# Reading the interface of a minibinder against a RelE/ParE family toxin

Target, a type II toxin-antitoxin system RelE/ParE family toxin from Lachnospiraceae: MDNFEVKLSRESIYDIADISEYIELRFGFERAEQFDDEIQDVLSELSWKFKHNRGTGIYYRGKLILKKVFKPSIIFYFVDDIEKKIYVVRVLRHERDWQKILRETTSYTFD

Starting design, an 86-residue minibinder: DEELRRLGRRVVEVQREYMRRKGITAADLAKPGGKLRFYLDVLAELLDEGIISLDNPRFLIAAYQRIRAFVFEEIERYREERRRRQ

A model of the two together, with the target as the first chain:
């Protein structure tokens, strides 16, 4: 059984760090550590449970961006079925204007 | 896991070298916004040097957790020293 390989953009790991630091400042070190552990579990799950998440209606280089809700955040990714890879483009808090952010982004850093 | 422990030691080395090179102090880290800039800059350094990879989310998040732990200890040490002088 092949799980798809999950790759994070630099933008998405920076997004995670931003959210985690916000949690640390507001709720303390231990709560931020818990968030980091939780999102690691969600990303691991995504490797095999990615097909039934909703589309955003936004495309990146011909591929539909999908969203996985992980409150208060949303994980945005697209799938390459040929390479069997999942590319996480952003991790954004749900109250942000993620539609505008995704529509205006011309590239993501995967190197 | 031994590989994760090795990563942790490497991350600490990179952080100390980065602080030395940029003249970053514990007082800088304790200021509003100082921690986040440091986290992002160190993560970028680790990626540029190939110490962590975007293909390995587990190690990326583990590296970030190590950066936070290091910064937490630096700030606590700094605050303890300030209390002693006052």
């Amino acid at each position: 059984m092949d799980n798809f390989e999950v790759k994070l953009s630099r933008e998405s790991i920076y997004d995670i760090a931003d959210i985690s630091e916000y949690i640390e400042l507001r709720f303390g070190f231990e709560r931020a550590e818990q968030f980091d552990d939780e999102i690691q579990d969600v990303l691991s799950e995504l490797s095999w449970k990615f097909k039934h998440n909703r589309g955003t209606g936004i495309y990146y280089r011909g591929k539909l961006i999908l969203k996985k809700v992980f409150k208060p955040s949303i994980i945005f990714y697209f799938v390459d079925d040929i390479e069997k890879k999942i590319y996480v483009v952003r991790v954004l808090r749900h109250e942000r204007d993620w539609q505008k952010i995704l529509r205006e982004t011309t590239s993501y850093t995967f190197d | 896991d031994e590989e994760l422990r090795r990563l942790g030691r490497r991350v600490v080395e990179v952080q100390r070298e980065y602080m030395r090179r940029k003249g970053i102090t514990a007082a800088d880290l304790a200021k509003p916004g100082g921690k986040l800039r440091f986290y992002l800059d160190v993560l970028a350094e680790l990626l540029d040097e190939g110490i962590i990879s975007l293909d390995n989310p587990r190690f990326l998040i583990a590296a970030y957790q190590r950066i936070r732990a290091f910064v937490f200890e630096e700030i606590e040490r700094y605050r303890e020293e300030r209390r002693r002088r006052q």

The binder meets the target with helix 3, helix 4 and the loop between them. Helix 3 lies along target R10, Y14, D18, E21 and E24. The loop rests on the target strand bearing K7 and L8, beside F110 and D111. Helix 4 runs from that strand toward target F29 and the acidic E33, D36 and D37.

All structures and effects on binding here are computed, not measured. Each mutant changes the binder, and is built on and compared with the best design so far.

## L47K

Binder L47, in helix 3, packs against target R10. When binding is assessed, the lysine mutant is predicted to bind far less strongly. It has no reliable modelled placement on the target, so its contacts are unknown. A positive charge beside an arginine is a plausible cause.

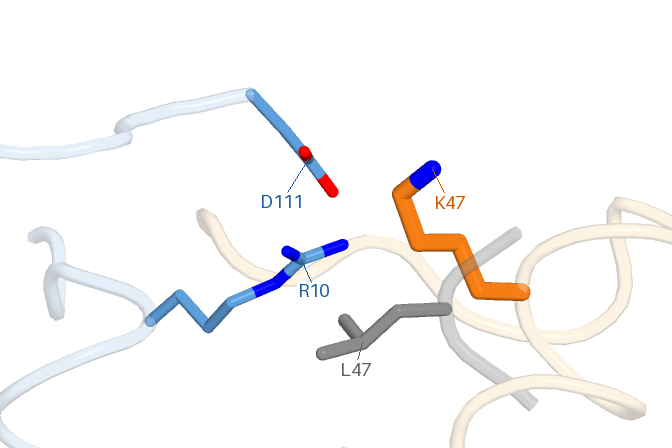
L47K near target R10 and D111, with the old side chain gray, the new one orange and target residues blue. Throughout, dashed lines are the polar contacts of just the one model drawn; the text counts only contacts that most of the models share.

## K35Y and A44Y

In helix 3, K35 forms a salt bridge with target E24, while A44 only grazes target R10 and Y14. The mutant's predicted affinity comes out far behind, and its position on the target is uncertain. The lost charge pair or the added bulk could be responsible.

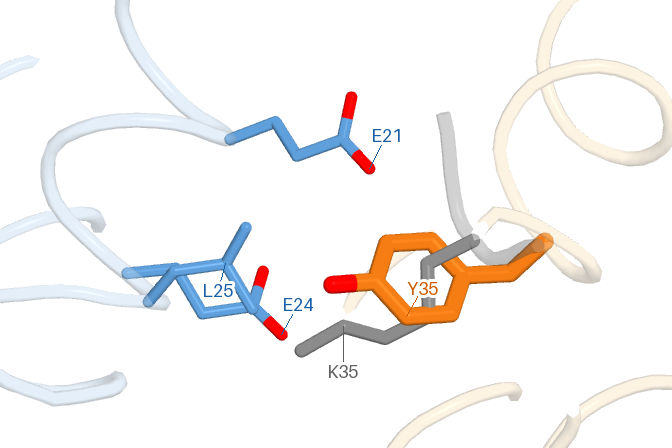
K35Y with target E21, E24 and L25.

## A44D and F72H

A44 sits at the edge of contact with target R10 and Y14, and F72, in helix 4, packs on target F29. Here the changes raise predicted binding, and both are carried forward. D44 makes a salt bridge with R10 and both packs against and hydrogen-bonds to Y14, while H72 stays on F29. The new polar contacts are the likelier explanation, though neither change is tested alone.

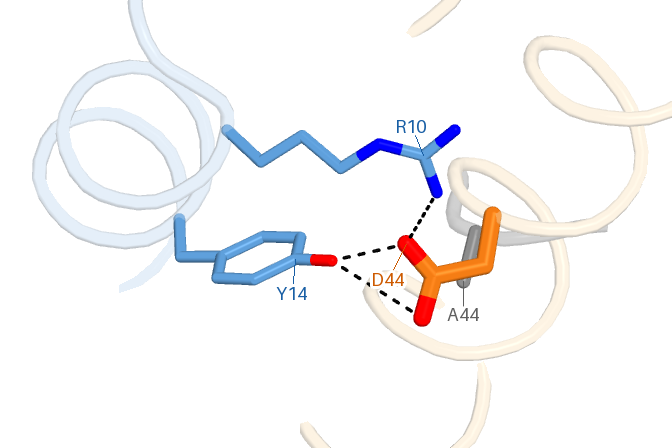
A44D with target R10 and Y14.

## L40A and L54F

L40, in helix 3, packs on target Y14. L54, in the loop, nestles among target K7, L8, R10, F110 and D111 and makes a backbone hydrogen bond with L8. This mutant is predicted to bind much less strongly. A40 still touches Y14. F54 keeps the backbone bond and reaches target I13 but stops packing on K7 and L8. The ring may fit poorly, although the smaller A40 could also contribute.

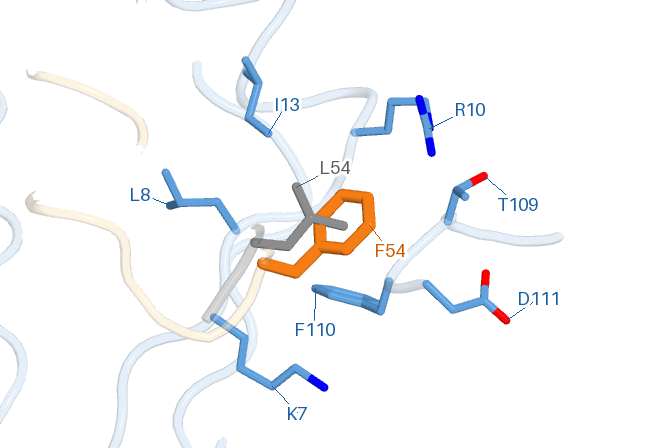
L54F with target K7, L8, R10, I13, F110 and D111.

## R68M

R68, in helix 4, forms salt bridges with target E33 and D36, hydrogen-bonds to S20 and packs on E24, F29 and A32. The mutant's computed affinity falls far behind, with no dependable bound structure. Methionine cannot make those salt bridges, but without a structure the cause stays open.

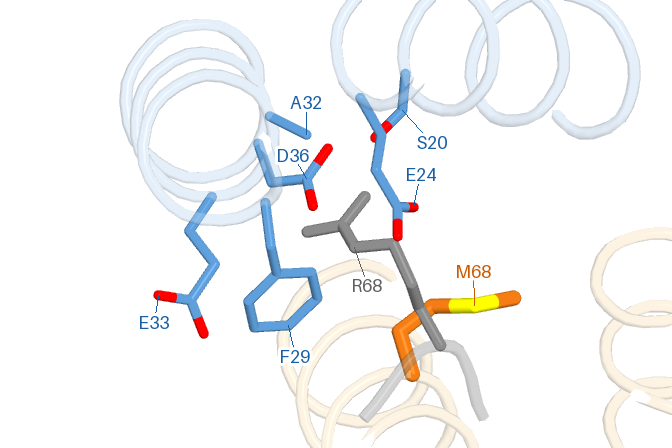
R68M with target S20, E24, F29, A32, E33 and D36.

## D44W and L54Y

D44 engages target R10 and Y14, and L54 sits between the target strand and F110. Here the changes sharply lower predicted binding. W44 touches both partners and hydrogen-bonds to Y14, but R10 loses its salt bridges to binder positions 44 and 48. Y54, like F54, gives up packing on target K7 and L8. Either large ring could be the problem.

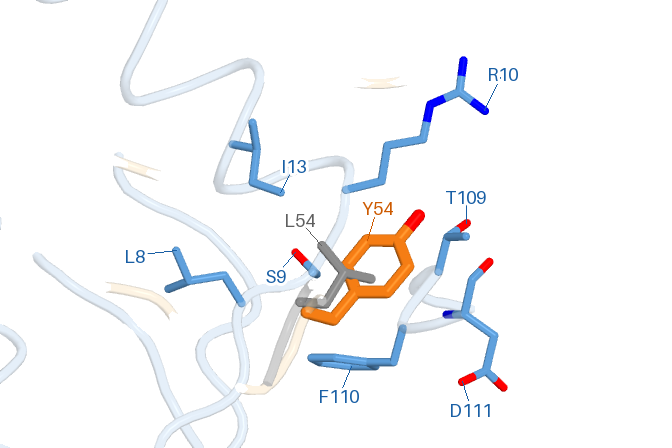
L54Y with target L8, R10, I13, F110 and D111.

## Q65N and A69S

In helix 4, Q65 packs on target D36 and hydrogen-bonds to D37, while A69 brushes target F29. The mutant is predicted to bind less strongly. N65 keeps D36 but loses the bond to D37, perhaps because it is one carbon shorter. S69 makes only glancing contacts, and binder R68 loses its bond to target S20.

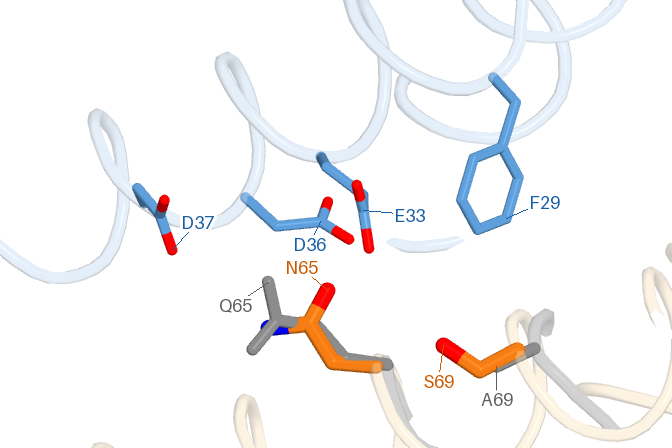
Q65N and A69S with target F29, E33, D36 and D37.

## Q65K

This time Q65, the partner of target D36 and D37, changes alone. Predicted affinity comes out about even, and the change is not kept. K65 packs on D36 and trades the hydrogen bond to D37 for a salt bridge. Reaching D37 may matter more than carrying a charge.

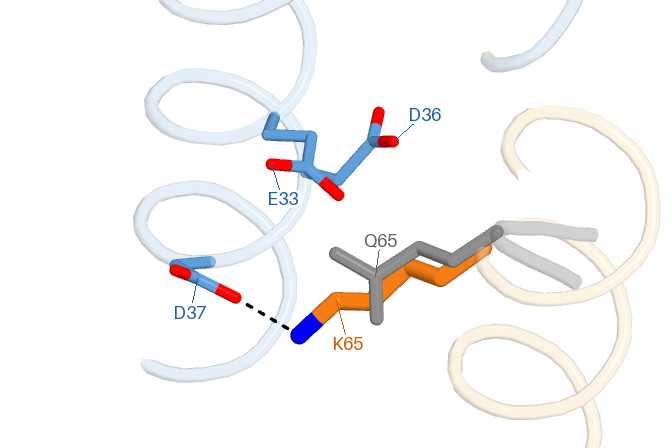
Q65K with target E33, D36 and D37.

## L40R and H72Q

L40 rests on target Y14, and H72 on target F29. Here the changes hold predicted binding roughly steady, and neither is kept. Both contacts survive, and R40 adds a salt bridge with target D18. Exposed charge pairs often gain little, since water already solvates them well, though the two changes could also offset each other.

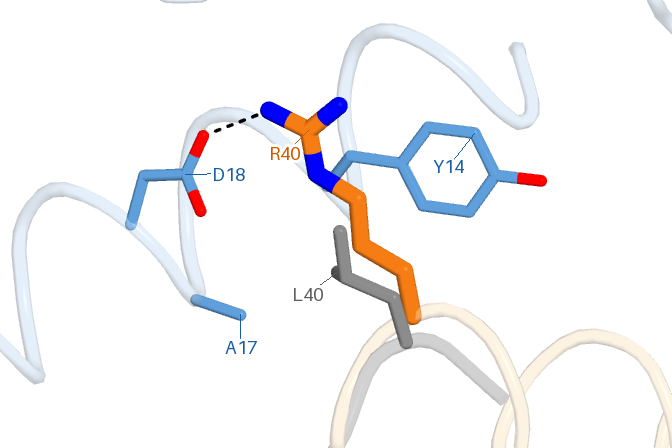
L40R with target Y14, A17 and D18.

## L54I

L54 touches target K7, L8, R10, F110 and D111, and isoleucine has the same atoms branched differently. The mutant is predicted to bind far less strongly. I54 keeps the backbone bond but packs only on L8 and F110, and binder D55 ends up near the like-charged target E5. This lone change suggests that leucine's shape matters, beyond its being hydrophobic.

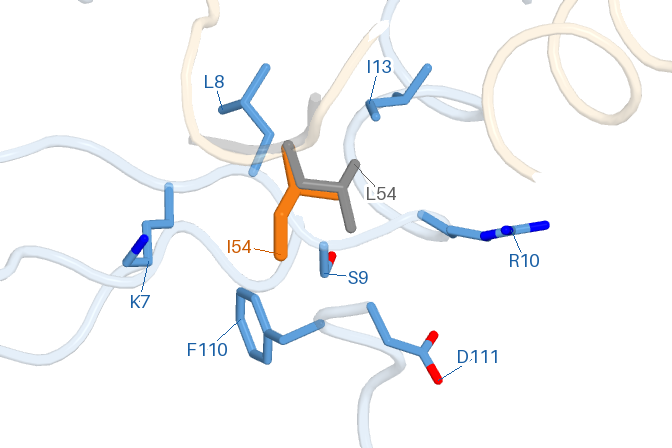
L54I with target K7, L8, R10, F110 and D111.

## L54F and I61F

L54 anchors the loop against the target strand, and I61, in helix 4, packs on target D36 and Q40. Computed affinity comes out well behind. F61 reaches target I16, I39, Q40 and L43, but F54 again loses packing on K7 and L8, and binder D55 loses its salt bridge with K7. The disturbed loop could mask any benefit from F61.

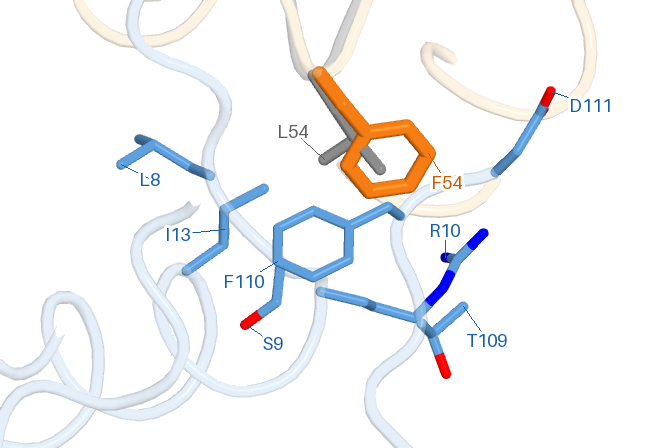
L54F with target L8, S9, R10, I13, F110 and D111.

## D44E and A69R

D44 pairs with target R10 and Y14, while A69 scarcely meets target F29. Here the changes lower predicted binding. R69 gains packing on F29 and a salt bridge with target E33. E44 keeps both polar bonds but no longer packs on Y14, and binder L47 and D48 lose R10. The longer acid may unsettle this cluster, though R69 cannot be ruled out.

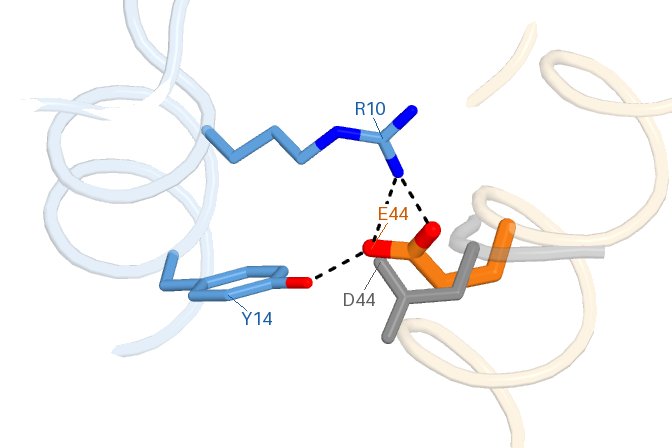
D44E with target R10 and Y14.

## L54F and H72E

L54 packs along target K7 and L8, and H72 lies on target F29. The mutant is expected to bind much less strongly. F54 once more loses its packing on those strand residues. E72 still touches F29 but brings a negative charge close to target E24. Both effects look unfavorable.

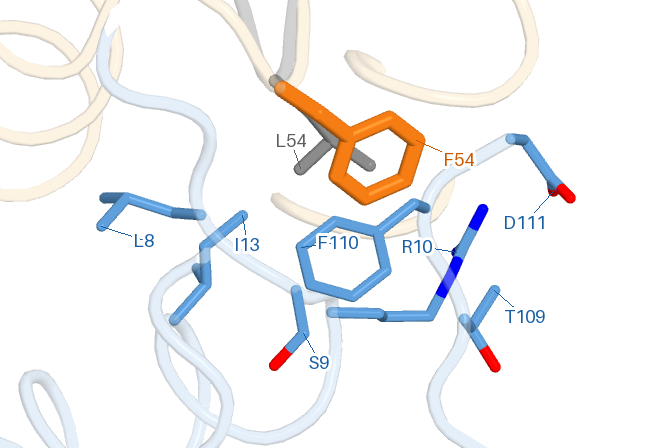
L54F with target L8, R10, I13, F110 and D111.

## L40M and D44P

L40 and D44 both contact target Y14, and D44 also pairs with R10. Predicted affinity comes out far behind. M40 still packs on Y14, but P44 hardly reaches either target residue. Proline removes the polar bonds and tends to distort helices, making it the likelier cause.

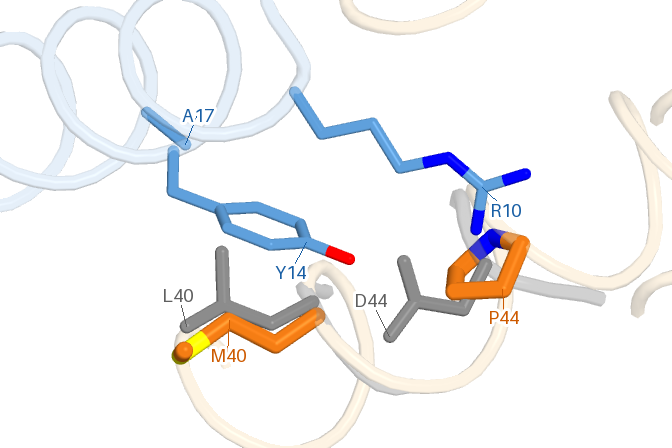
D44P and L40M with target R10, Y14 and A17.

## L40I

L40, which packs on target Y14, now changes alone. Here the change raises predicted binding, and it is carried forward. I40 also packs on Y14. Elsewhere, binder K35 gains a salt bridge with target E21, binder D55 gains one with target K85, and binder Y39 leaves E21. A subtle shift in seating is possible, but the contacts do not settle it, since the K35 bridge also appears in mutants that fare poorly.

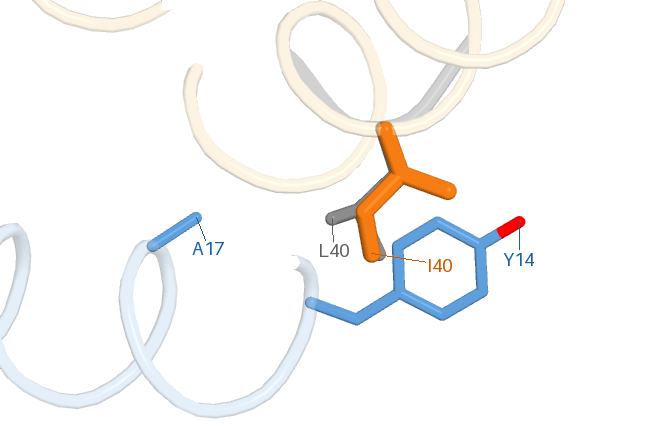
L40I with target Y14 and A17.

## D55S and L60T

D55, in the loop, forms salt bridges with target K7 and K85, and L60, in helix 4, packs on target L8. The mutant is predicted to bind about as strongly, and is not kept. S55 hydrogen-bonds to target K7 and D111, while T60 touches L8 and I13. These contacts may make up for the lost salt bridges.

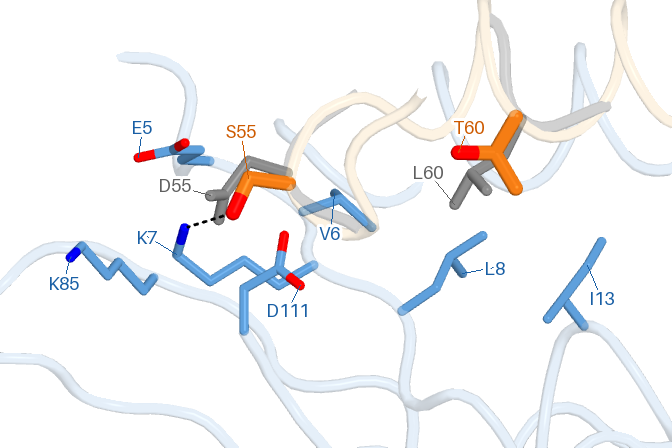
D55S and L60T with target K7, L8, I13, K85 and D111.

## R68M and R82E

R68 now forms salt bridges with target E24, E33 and D36, while R82, farther along helix 4, has no lasting target contact. Computed affinity comes out about even, and neither change is kept. M68 packs on target E24, F29, A32 and E33, and E82 makes no steady contact. R68M fared far worse earlier, so its effect appears to depend on context. Both I40 and E82 are new since then, and the contacts do not reveal which matters.

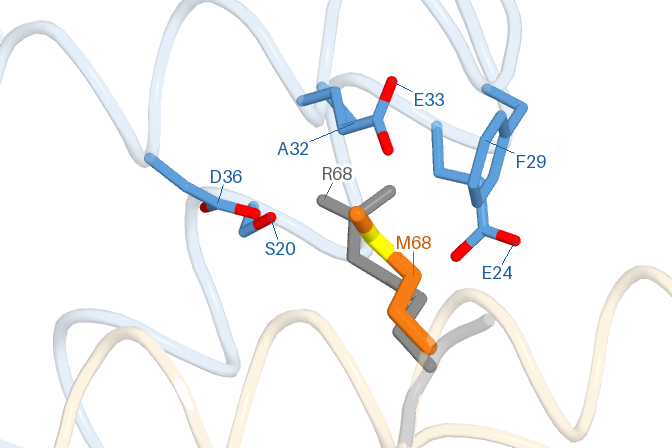
R68M with target E24, F29, A32, E33 and D36.

## The resulting design

The best design overall carries L40I, A44D and F72H. It has a confidently modelled interface and is predicted to bind far more strongly than the starting design.

Its sequence: DEELRRLGRRVVEVQREYMRRKGITAADLAKPGGKLRFYIDVLDELLDEGIISLDNPRFLIAAYQRIRAFVHEEIERYREERRRRQ

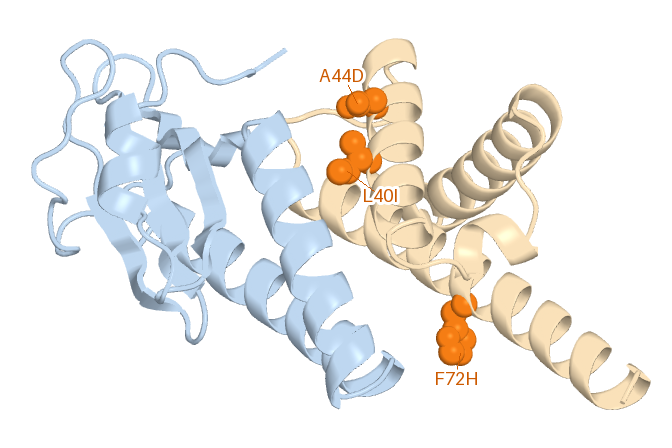
The whole final complex, with the target pale blue, the binder pale orange and side chains that differ from the start as orange spheres.

## What this target wants from a binder

The predictions favor leucine at binder position 54, bonded through its backbone to target L8 and packed among K7, R10, F110 and D111. Isoleucine does poorly there, as does every mutant with an aromatic ring at that position.

Around target R10 and Y14, they favor a short acid at 44, supported by L47 and D48, and isoleucine over leucine at 40. Lysine at 47 is to be avoided. Bulky rings, proline and glutamate at 44 all accompany predicted losses, though always with a second change.

Along the target's acidic face, the favored design places K35 by E21 and E24, a polar side chain long enough to reach D37 at 65, and R68 among E24, E33 and D36. Methionine can substitute at 68 in only one of two settings. Positions 55, 60 and 72 seem more tolerant, although an acid at 72 sits close to target E24. Throughout, an extra salt bridge is no guarantee of better predicted binding, and preserving the fit around target L8, R10 and Y14 appears to count for more.